A binder for this site on the lipoyl-binding domain-containing protein had to reconcile two kinds of chemistry. Exposed methionine, isoleucine and leucine side chains lay close to glutamates, and covering such a greasy surface risks stripping water from the charged groups beside it. The binder was a nanobody (VHH) of 120 residues.

Target sequence: MAEEVHAEIVASVLEVLVKKGDAIAAGDTIVLLESMKMEIPVLAEVAGTIGDVSVSVGDVIQAGDLIAVIDD

Starting nanobody: QVQLQESGGGLVQPGGSLRLSCAASGFKSDNPTMYWVRQAPEKGLEWVSTINGKGGPTYYKDSVKGRFTVSRDNAKNTLYLQMNSLKPEDAAQYYCAALDKTEYSSNMYRGQGTQVTVSS

The predicted pose of the binder on its target:
Amino acid sequence: MAEEVHAEIVASVLEVLVKKGDAIAAGDTIVLLESMKMEIPVLAEVAGTIGDVSVSVGDVIQAGDLIAVIDD
Amino acid sequence: QVQLQESGGGLVQPGGSLRLSCAASGFKSDNPTMYWVRQAPEKGLEWVSTINGKGGPTYYKDSVKGRFTVSRDNAKNTLYLQMNSLKPEDAAQYYCAALDKTEYSSNMYRGQGTQVTVSS
């Protein structure tokens, strides 16, 4: 069962810290976002393997946008 | 209207402890994700900690893991940050922030901050 990670707010992407194929644990940072001048990490809530990364550094993303997929 | 009011800052010696509070009200959602961020002089706003939902998973910046504990009391609508083993590099203005997400909107709010000073 794949877990989709979606943006929860309008933000710009400062860093992408994962790539397809990476092993990830709950609490690991997937991307670092900037919102209201604050650095806000998007954290994995489940362990798994990164199956897809849908954002790049410099992107402006909206609430609801797909960031990444974590495969079991 | 969303209101966030931090308190509990002060002057402590290295190795000391402080507990910060953030009184929160006015959210449209029942369970906003809450954050602590901090700003040292001439630095940007740095993420410190996240707490999801009603006392759900907590997450920490690596440099504070094991020393800081975030918690919330949903009955009082209050967010806490227990800071132990404080270091000079922890000195900063500490802000609480909240993501108020509904089916139709998603808004981030930040309080006025409370100052933590660590004096050697």

Residues are numbered sequentially along each chain, without an antibody numbering scheme. All structures and effects on binding were computed, and none was measured. In the starting model, the nanobody used its three variable loops (CDR1 to CDR3) together with framework residues Val37, Leu45, Trp47 and Arg110. Each round altered the working design, meaning the best variant up to that point, and was judged against it.

In round 1, Met108→Leu in CDR3 made for a better predicted binder against the target. The methionine had rested against target Met36, Met38 and Ile40. Leucine kept the contacts with Met36 and Met38 and exchanged Ile40 for Ser35. It is similarly hydrophobic but branched and less flexible, so it may have fitted this patch with less loss of conformational freedom. Leu108 was carried forward.

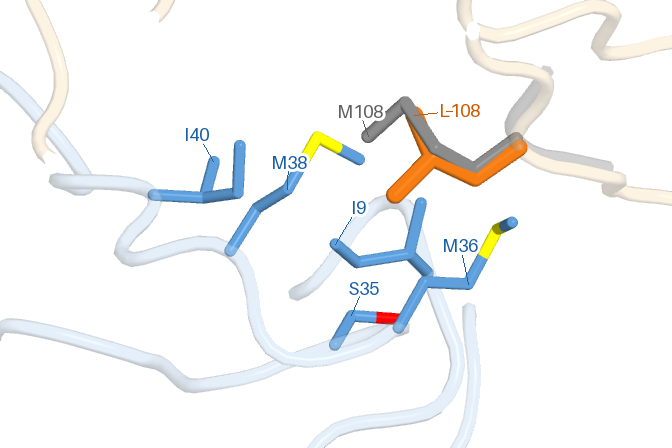
Met108→Leu, with the old side chain in gray, the new one in orange, and target Ile9, Ser35, Met36, Met38 and Ile40 in blue. Dashes in these pictures mark polar contacts in a single prediction; the description keeps to bonds found in a majority of the models.

Round 2 modified the binder through Leu108→Asn, and its predicted affinity fell steeply. Whereas leucine had lain against target Ser35, Met36 and Met38, the variant could not be placed on the target with confidence. Asparagine is close to leucine in size, which suggests that the difficulty was burying a polar amide among methionines.

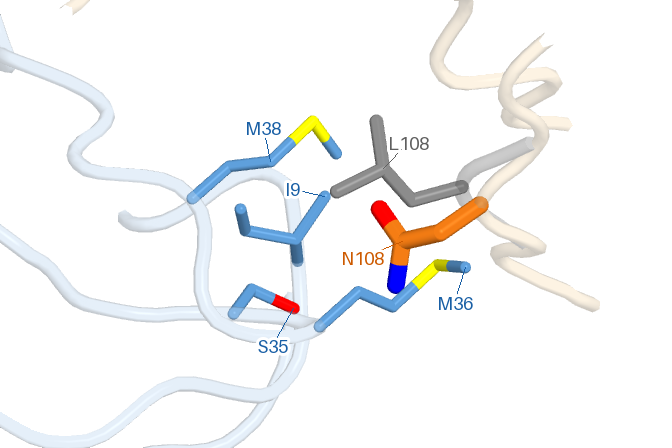
Leu108→Asn, laid onto the earlier design's pose, with target Ile9, Ser35, Met36 and Met38.

Following Leu99→Arg in round 3, the binder was predicted to hold the target far more weakly. This CDR3 leucine had contacted target Glu8 and Ile9, and no reliable complex emerged with arginine. A positive charge might seem suited to Glu8, but the longer, charged side chain probably sacrificed a close nonpolar fit against Ile9.

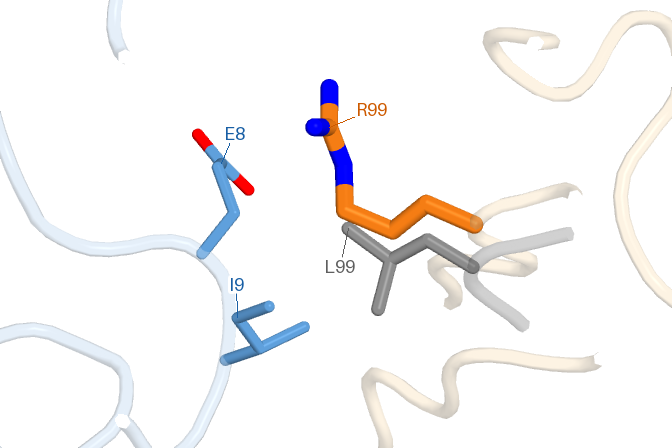
Leu99→Arg beside target Glu8 and Ile9.

With Leu108→Phe in round 4, the modelled interaction was severely undermined. Leucine's packing against target Ser35, Met36 and Met38 gave way to an uncertain binding arrangement. Because phenylalanine is also hydrophobic, the likely obstacle was the size or rigid, flat shape of its ring.

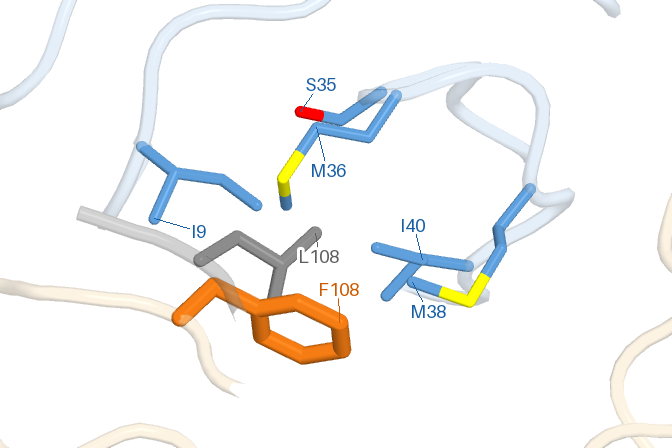
Leu108→Phe among target Ile9, Ser35, Met36, Met38 and Ile40.

In round 5, the computed affinity of the Ser106→Gly variant came out far behind that of the working design. Ser106, in CDR3, had formed a hydrogen bond to the backbone of target Glu8, and the variant had no well-defined placement. Glycine removes the hydroxyl and makes a loop more flexible, either of which could have contributed.

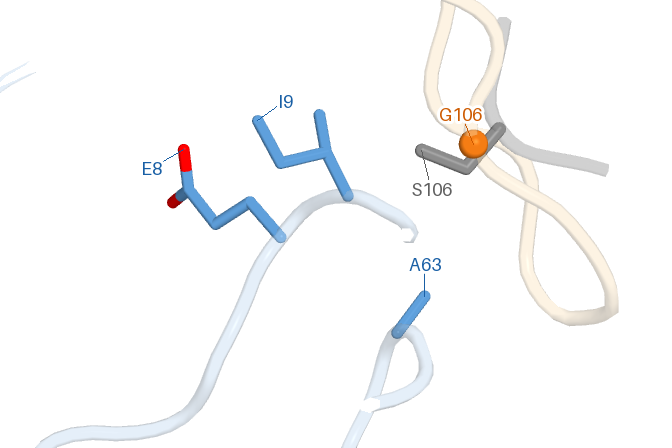
Ser106→Gly near target Glu8, Ile9 and Ala63.

Round 6 considered Tyr35→Leu, which greatly worsened predicted binding. The CDR1 tyrosine had leaned on target Ile40, but leucine gave no dependable model of the complex. Although leucine can pack well with isoleucine, it presumably lacked the reach or broad face of the aromatic ring here.

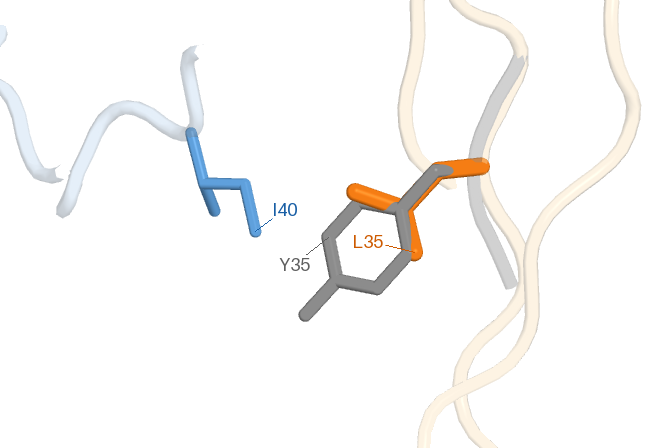
Tyr35→Leu next to target Ile40.

In round 7, Leu99→Pro made for a worse predicted binder. Proline still touched target Ile9 but no longer met Glu8. Elsewhere, binder Thr33 gained a hydrogen bond to target Glu8, and binder Ser106 gained a backbone-to-backbone hydrogen bond with target Val10. Against these gains, binder Leu45 lost its backbone hydrogen bond with target Glu39, binder Ala97 left target Met38, and binder Arg110 lost its bond to the backbone of target Met36. Proline's restricted backbone may have reshaped CDR3 and shifted the nanobody, and the new bonds apparently did not repay the losses around the methionines.

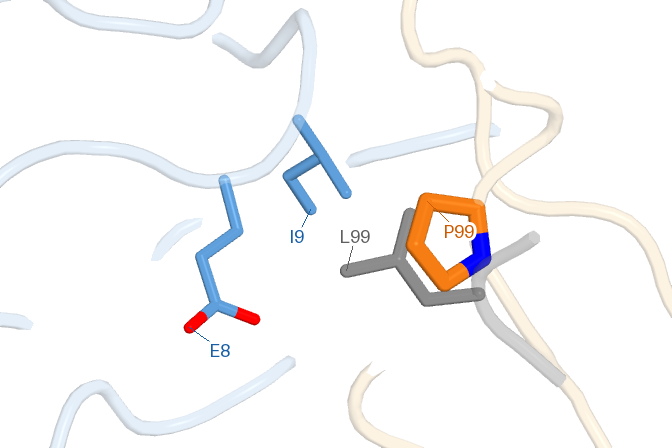
Leu99→Pro beside target Glu8 and Ile9.

The binder was modified through Tyr35→Asp in round 8, and its expected affinity dropped sharply. With the ring that had covered target Ile40 gone, no convincing pose was found. Aspartate is short and costly to bury against a hydrocarbon side chain, and its negative charge may also have been unwelcome on an acidic target.

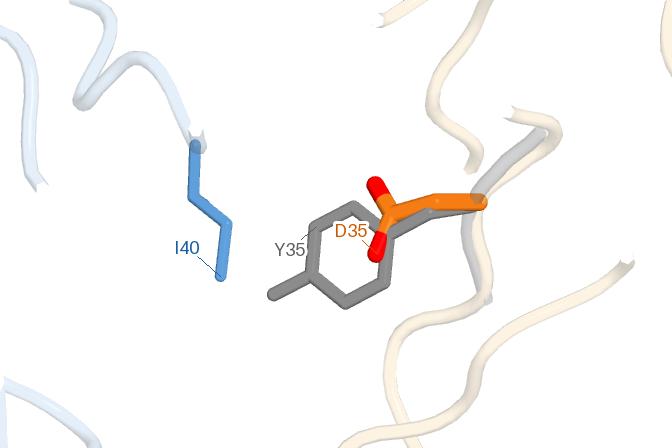
Tyr35→Asp next to target Ile40.

After Tyr35→Gln in round 9, the nanobody was predicted to bind much more weakly. Replacing the partner of target Ile40 again left the complex poorly defined. Glutamine is neutral and longer than aspartate, so charge alone could not account for the losses at this position. Nonpolar, acidic and neutral polar replacements had all fared badly, pointing to a need for tyrosine's size and shape.

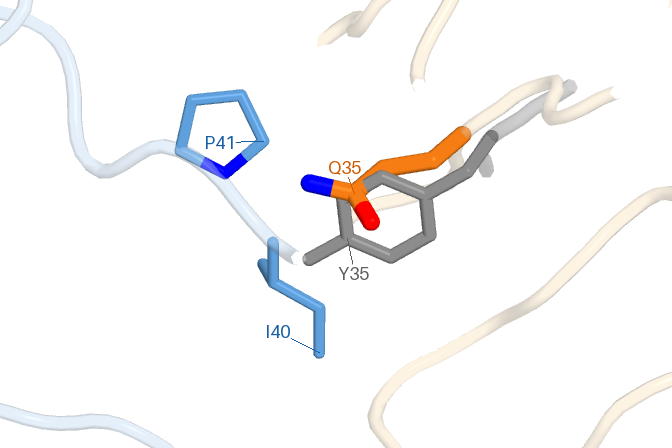
Tyr35→Gln with target Ile40 and Pro41.

Owing to the pair Tyr59→Val and Ser106→Lys in round 10, the computed interaction was greatly weakened. Tyr59, in CDR2, had lain against target Gly27 and Leu43, while Ser106 had bonded to the backbone of target Glu8. The double mutant could not be reliably positioned. Valine has less reach than tyrosine, and lysine is unlikely to reproduce the geometry of serine's hydrogen bond, but their effects could not be separated.

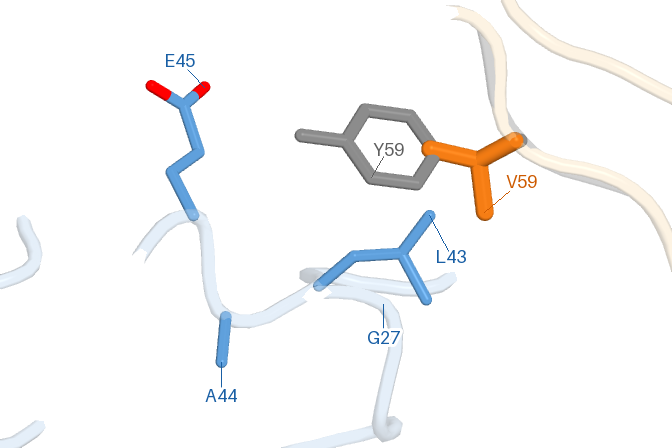
Tyr59→Val, laid onto the earlier design's pose, with target Gly27, Leu43, Ala44 and Glu45.

In round 11, the variant combining Asn52→Arg and Leu108→Trp came out far behind the working design in predicted affinity. Asn52, in CDR2, had formed a hydrogen bond with target Glu45, and Leu108 had sat against target Ser35, Met36 and Met38. No trustworthy pose showed what the replacements did. The earlier phenylalanine result made the still larger tryptophan a plausible cause, although this round isolated neither mutation.

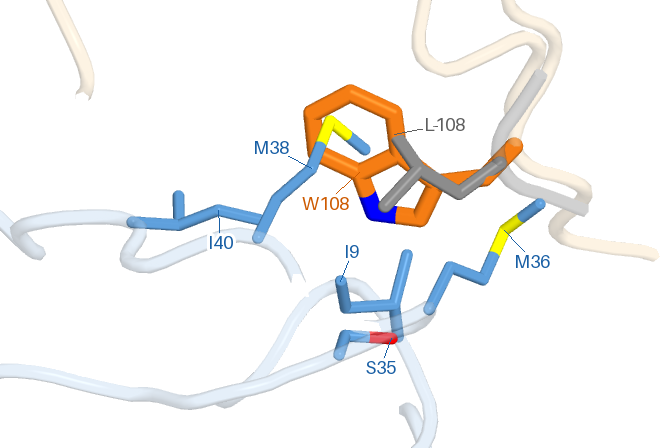
Leu108→Trp among target Ile9, Ser35, Met36, Met38 and Ile40.

Round 12 examined Tyr109→Leu, which made predicted binding much worse. This CDR3 tyrosine had only grazed target Met36, yet the variant had no credible bound arrangement. So slight a contact did not explain the result. The ring may instead have supported the conformation of the loop that presented neighbouring Leu108.

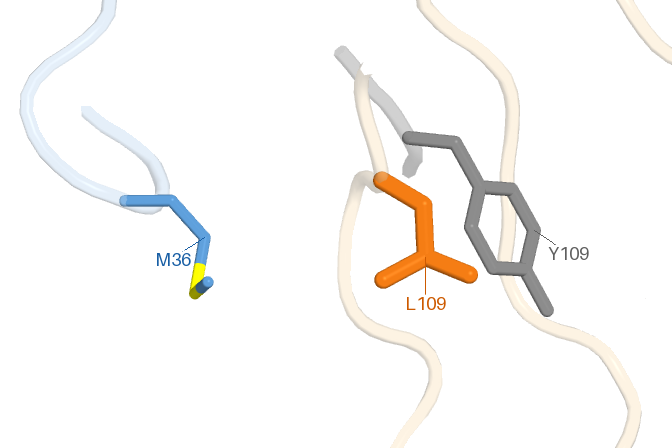
Tyr109→Leu near target Met36.

In round 13, Asn52→Lys made for a better binder in the predictions. Asparagine had offered a neutral hydrogen bond to target Glu45, whereas lysine formed salt bridges with Glu8 and Glu45 and also lay along Glu45. Its length and positive charge appeared to suit a position within reach of acidic side chains on separate target loops. Lys52 joined Leu108 in the working design.

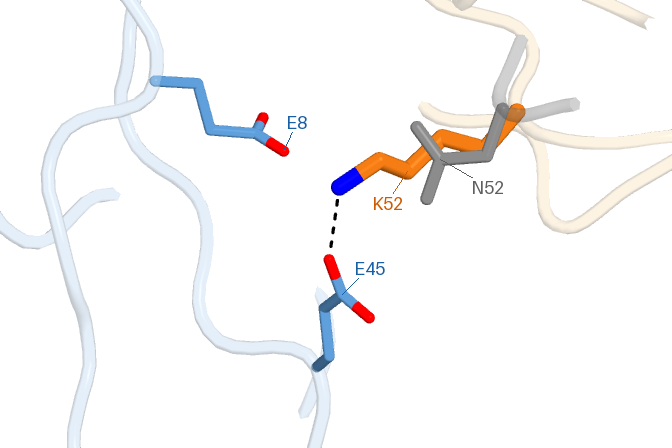
Asn52→Lys with target Glu8 and Glu45.

Round 14 modified the binder through Lys52→Arg and Tyr109→Phe together, and its predicted affinity rose. Arginine kept the salt bridges with target Glu8 and Glu45, though not lysine's packing against Glu45. Binder Tyr59 now both packed against that glutamate and formed a hydrogen bond with it. Phe109, like the tyrosine before it, only brushed target Met36.

Arginine's broad guanidinium group may have organized the glutamates more favorably, while phenylalanine preserved the ring that leucine had lacked, but the gain could not be assigned to either mutation alone. Both were carried forward. That Arg52 was accepted here also strengthened the suspicion that tryptophan had caused the loss in round 11.

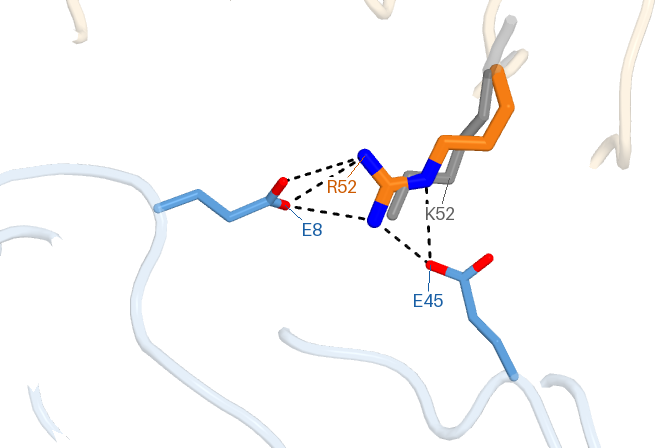
Lys52→Arg with target Glu8 and Glu45.

Following Leu108→Thr in round 15, the nanobody was expected to bind far more weakly. In the working design, Leu108 by then touched target Ile9 as well as Ser35, Met36 and Met38, whereas the threonine variant gave no clear binding mode. Threonine is shorter, polar and branched close to the backbone, and it probably left this hydrophobic patch underfilled.

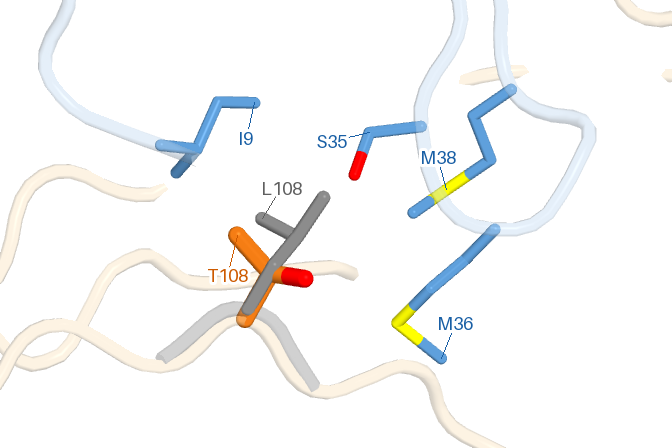
Leu108→Thr, laid onto the earlier design's pose, with target Ile9, Ser35, Met36 and Met38.

As a result of Arg52→Tyr in round 16, the modelled interaction was badly undermined. The salt bridges with target Glu8 and Glu45 disappeared, and tyrosine made only glancing contact with Leu43 and Glu45. Binder Tyr59 also lost its hydrogen bond and packing with target Glu45. Bulk and a hydroxyl thus seemed a poor substitute for a positive charge at this position.

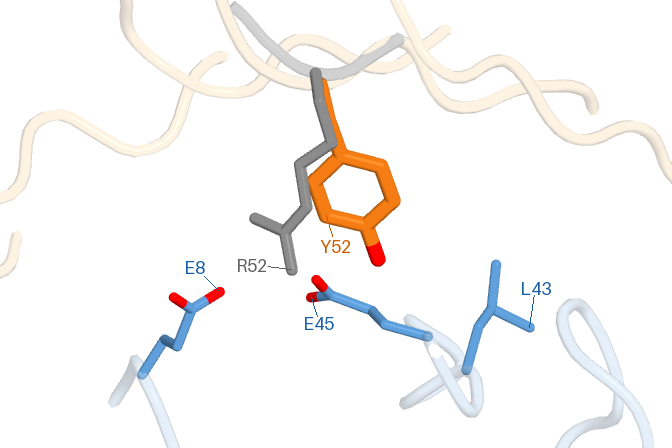
Arg52→Tyr with target Glu8, Leu43 and Glu45.

In round 17, the variant bearing Tyr59→Thr and Leu108→Phe came out far behind the working design in computed affinity. Tyr59 had engaged target Gly27, Leu43 and Glu45, and Leu108 had covered the patch around the methionines. The variant's placement was too uncertain to assign new contacts. Phe108 had already been very unfavorable alone in an earlier background, so the cost of shortening residue 59 remained unknown.

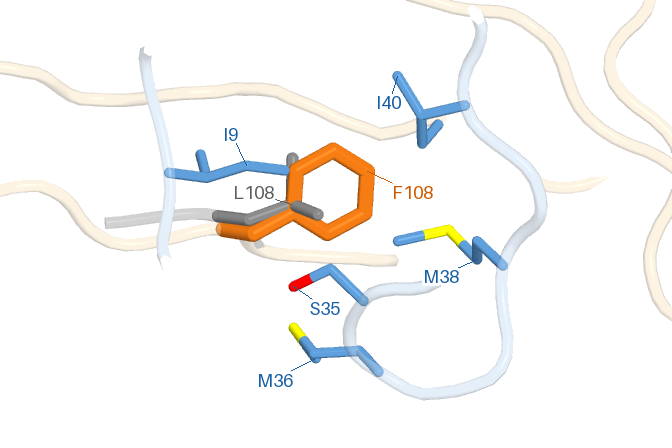
Leu108→Phe, laid onto the earlier design's pose, with target Ile9, Ser35, Met36, Met38 and Ile40.

The best design overall was that of round 14, which differed from the start by Asn52→Arg, Met108→Leu and Tyr109→Phe. It was predicted to bind far better than the starting nanobody, and its interface was modelled with confidence.

Final nanobody: QVQLQESGGGLVQPGGSLRLSCAASGFKSDNPTMYWVRQAPEKGLEWVSTIRGKGGPTYYKDSVKGRFTVSRDNAKNTLYLQMNSLKPEDAAQYYCAALDKTEYSSNLFRGQGTQVTVSS

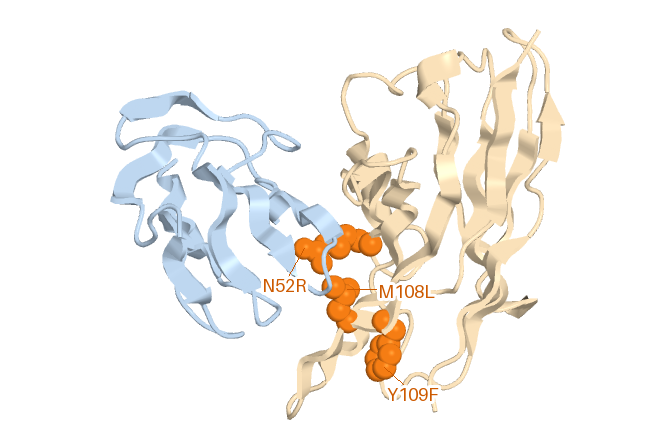
The whole final complex, with the target in pale blue, the binder in pale orange, and the side chains that differ from the start as orange spheres.

Taken together, the predictions favored a closely fitted nonpolar surface over the target's methionines and isoleucines. Binder position 108 did best with leucine, set against target Ile9, Ser35, Met36 and Met38. Position 99 preferred leucine against target Glu8 and Ile9, and position 35 preferred tyrosine over target Ile40. Binder Val37, Leu45, Ala97 and Arg110 also surrounded target Met38, and binder Trp47 covered target Pro41 and Leu43, although these positions were never varied.

For the acidic part of the site, the predictions favored a long, positively charged side chain at binder position 52, either lysine or arginine, bridging target Glu8 and Glu45. In the final model, Glu8 also formed a salt bridge with binder Lys101 and, through its backbone, a hydrogen bond with binder Ser106, which was worth retaining. An aromatic ring appeared important at position 109 despite its slight contact, while the case for Tyr59 rested on its contacts and on paired mutations only. The changes that the predictions advised against were polar or aromatic residues at 108, loss of the ring at 35 or 109, arginine or proline at 99, glycine at 106, and removal of the positive charge at 52.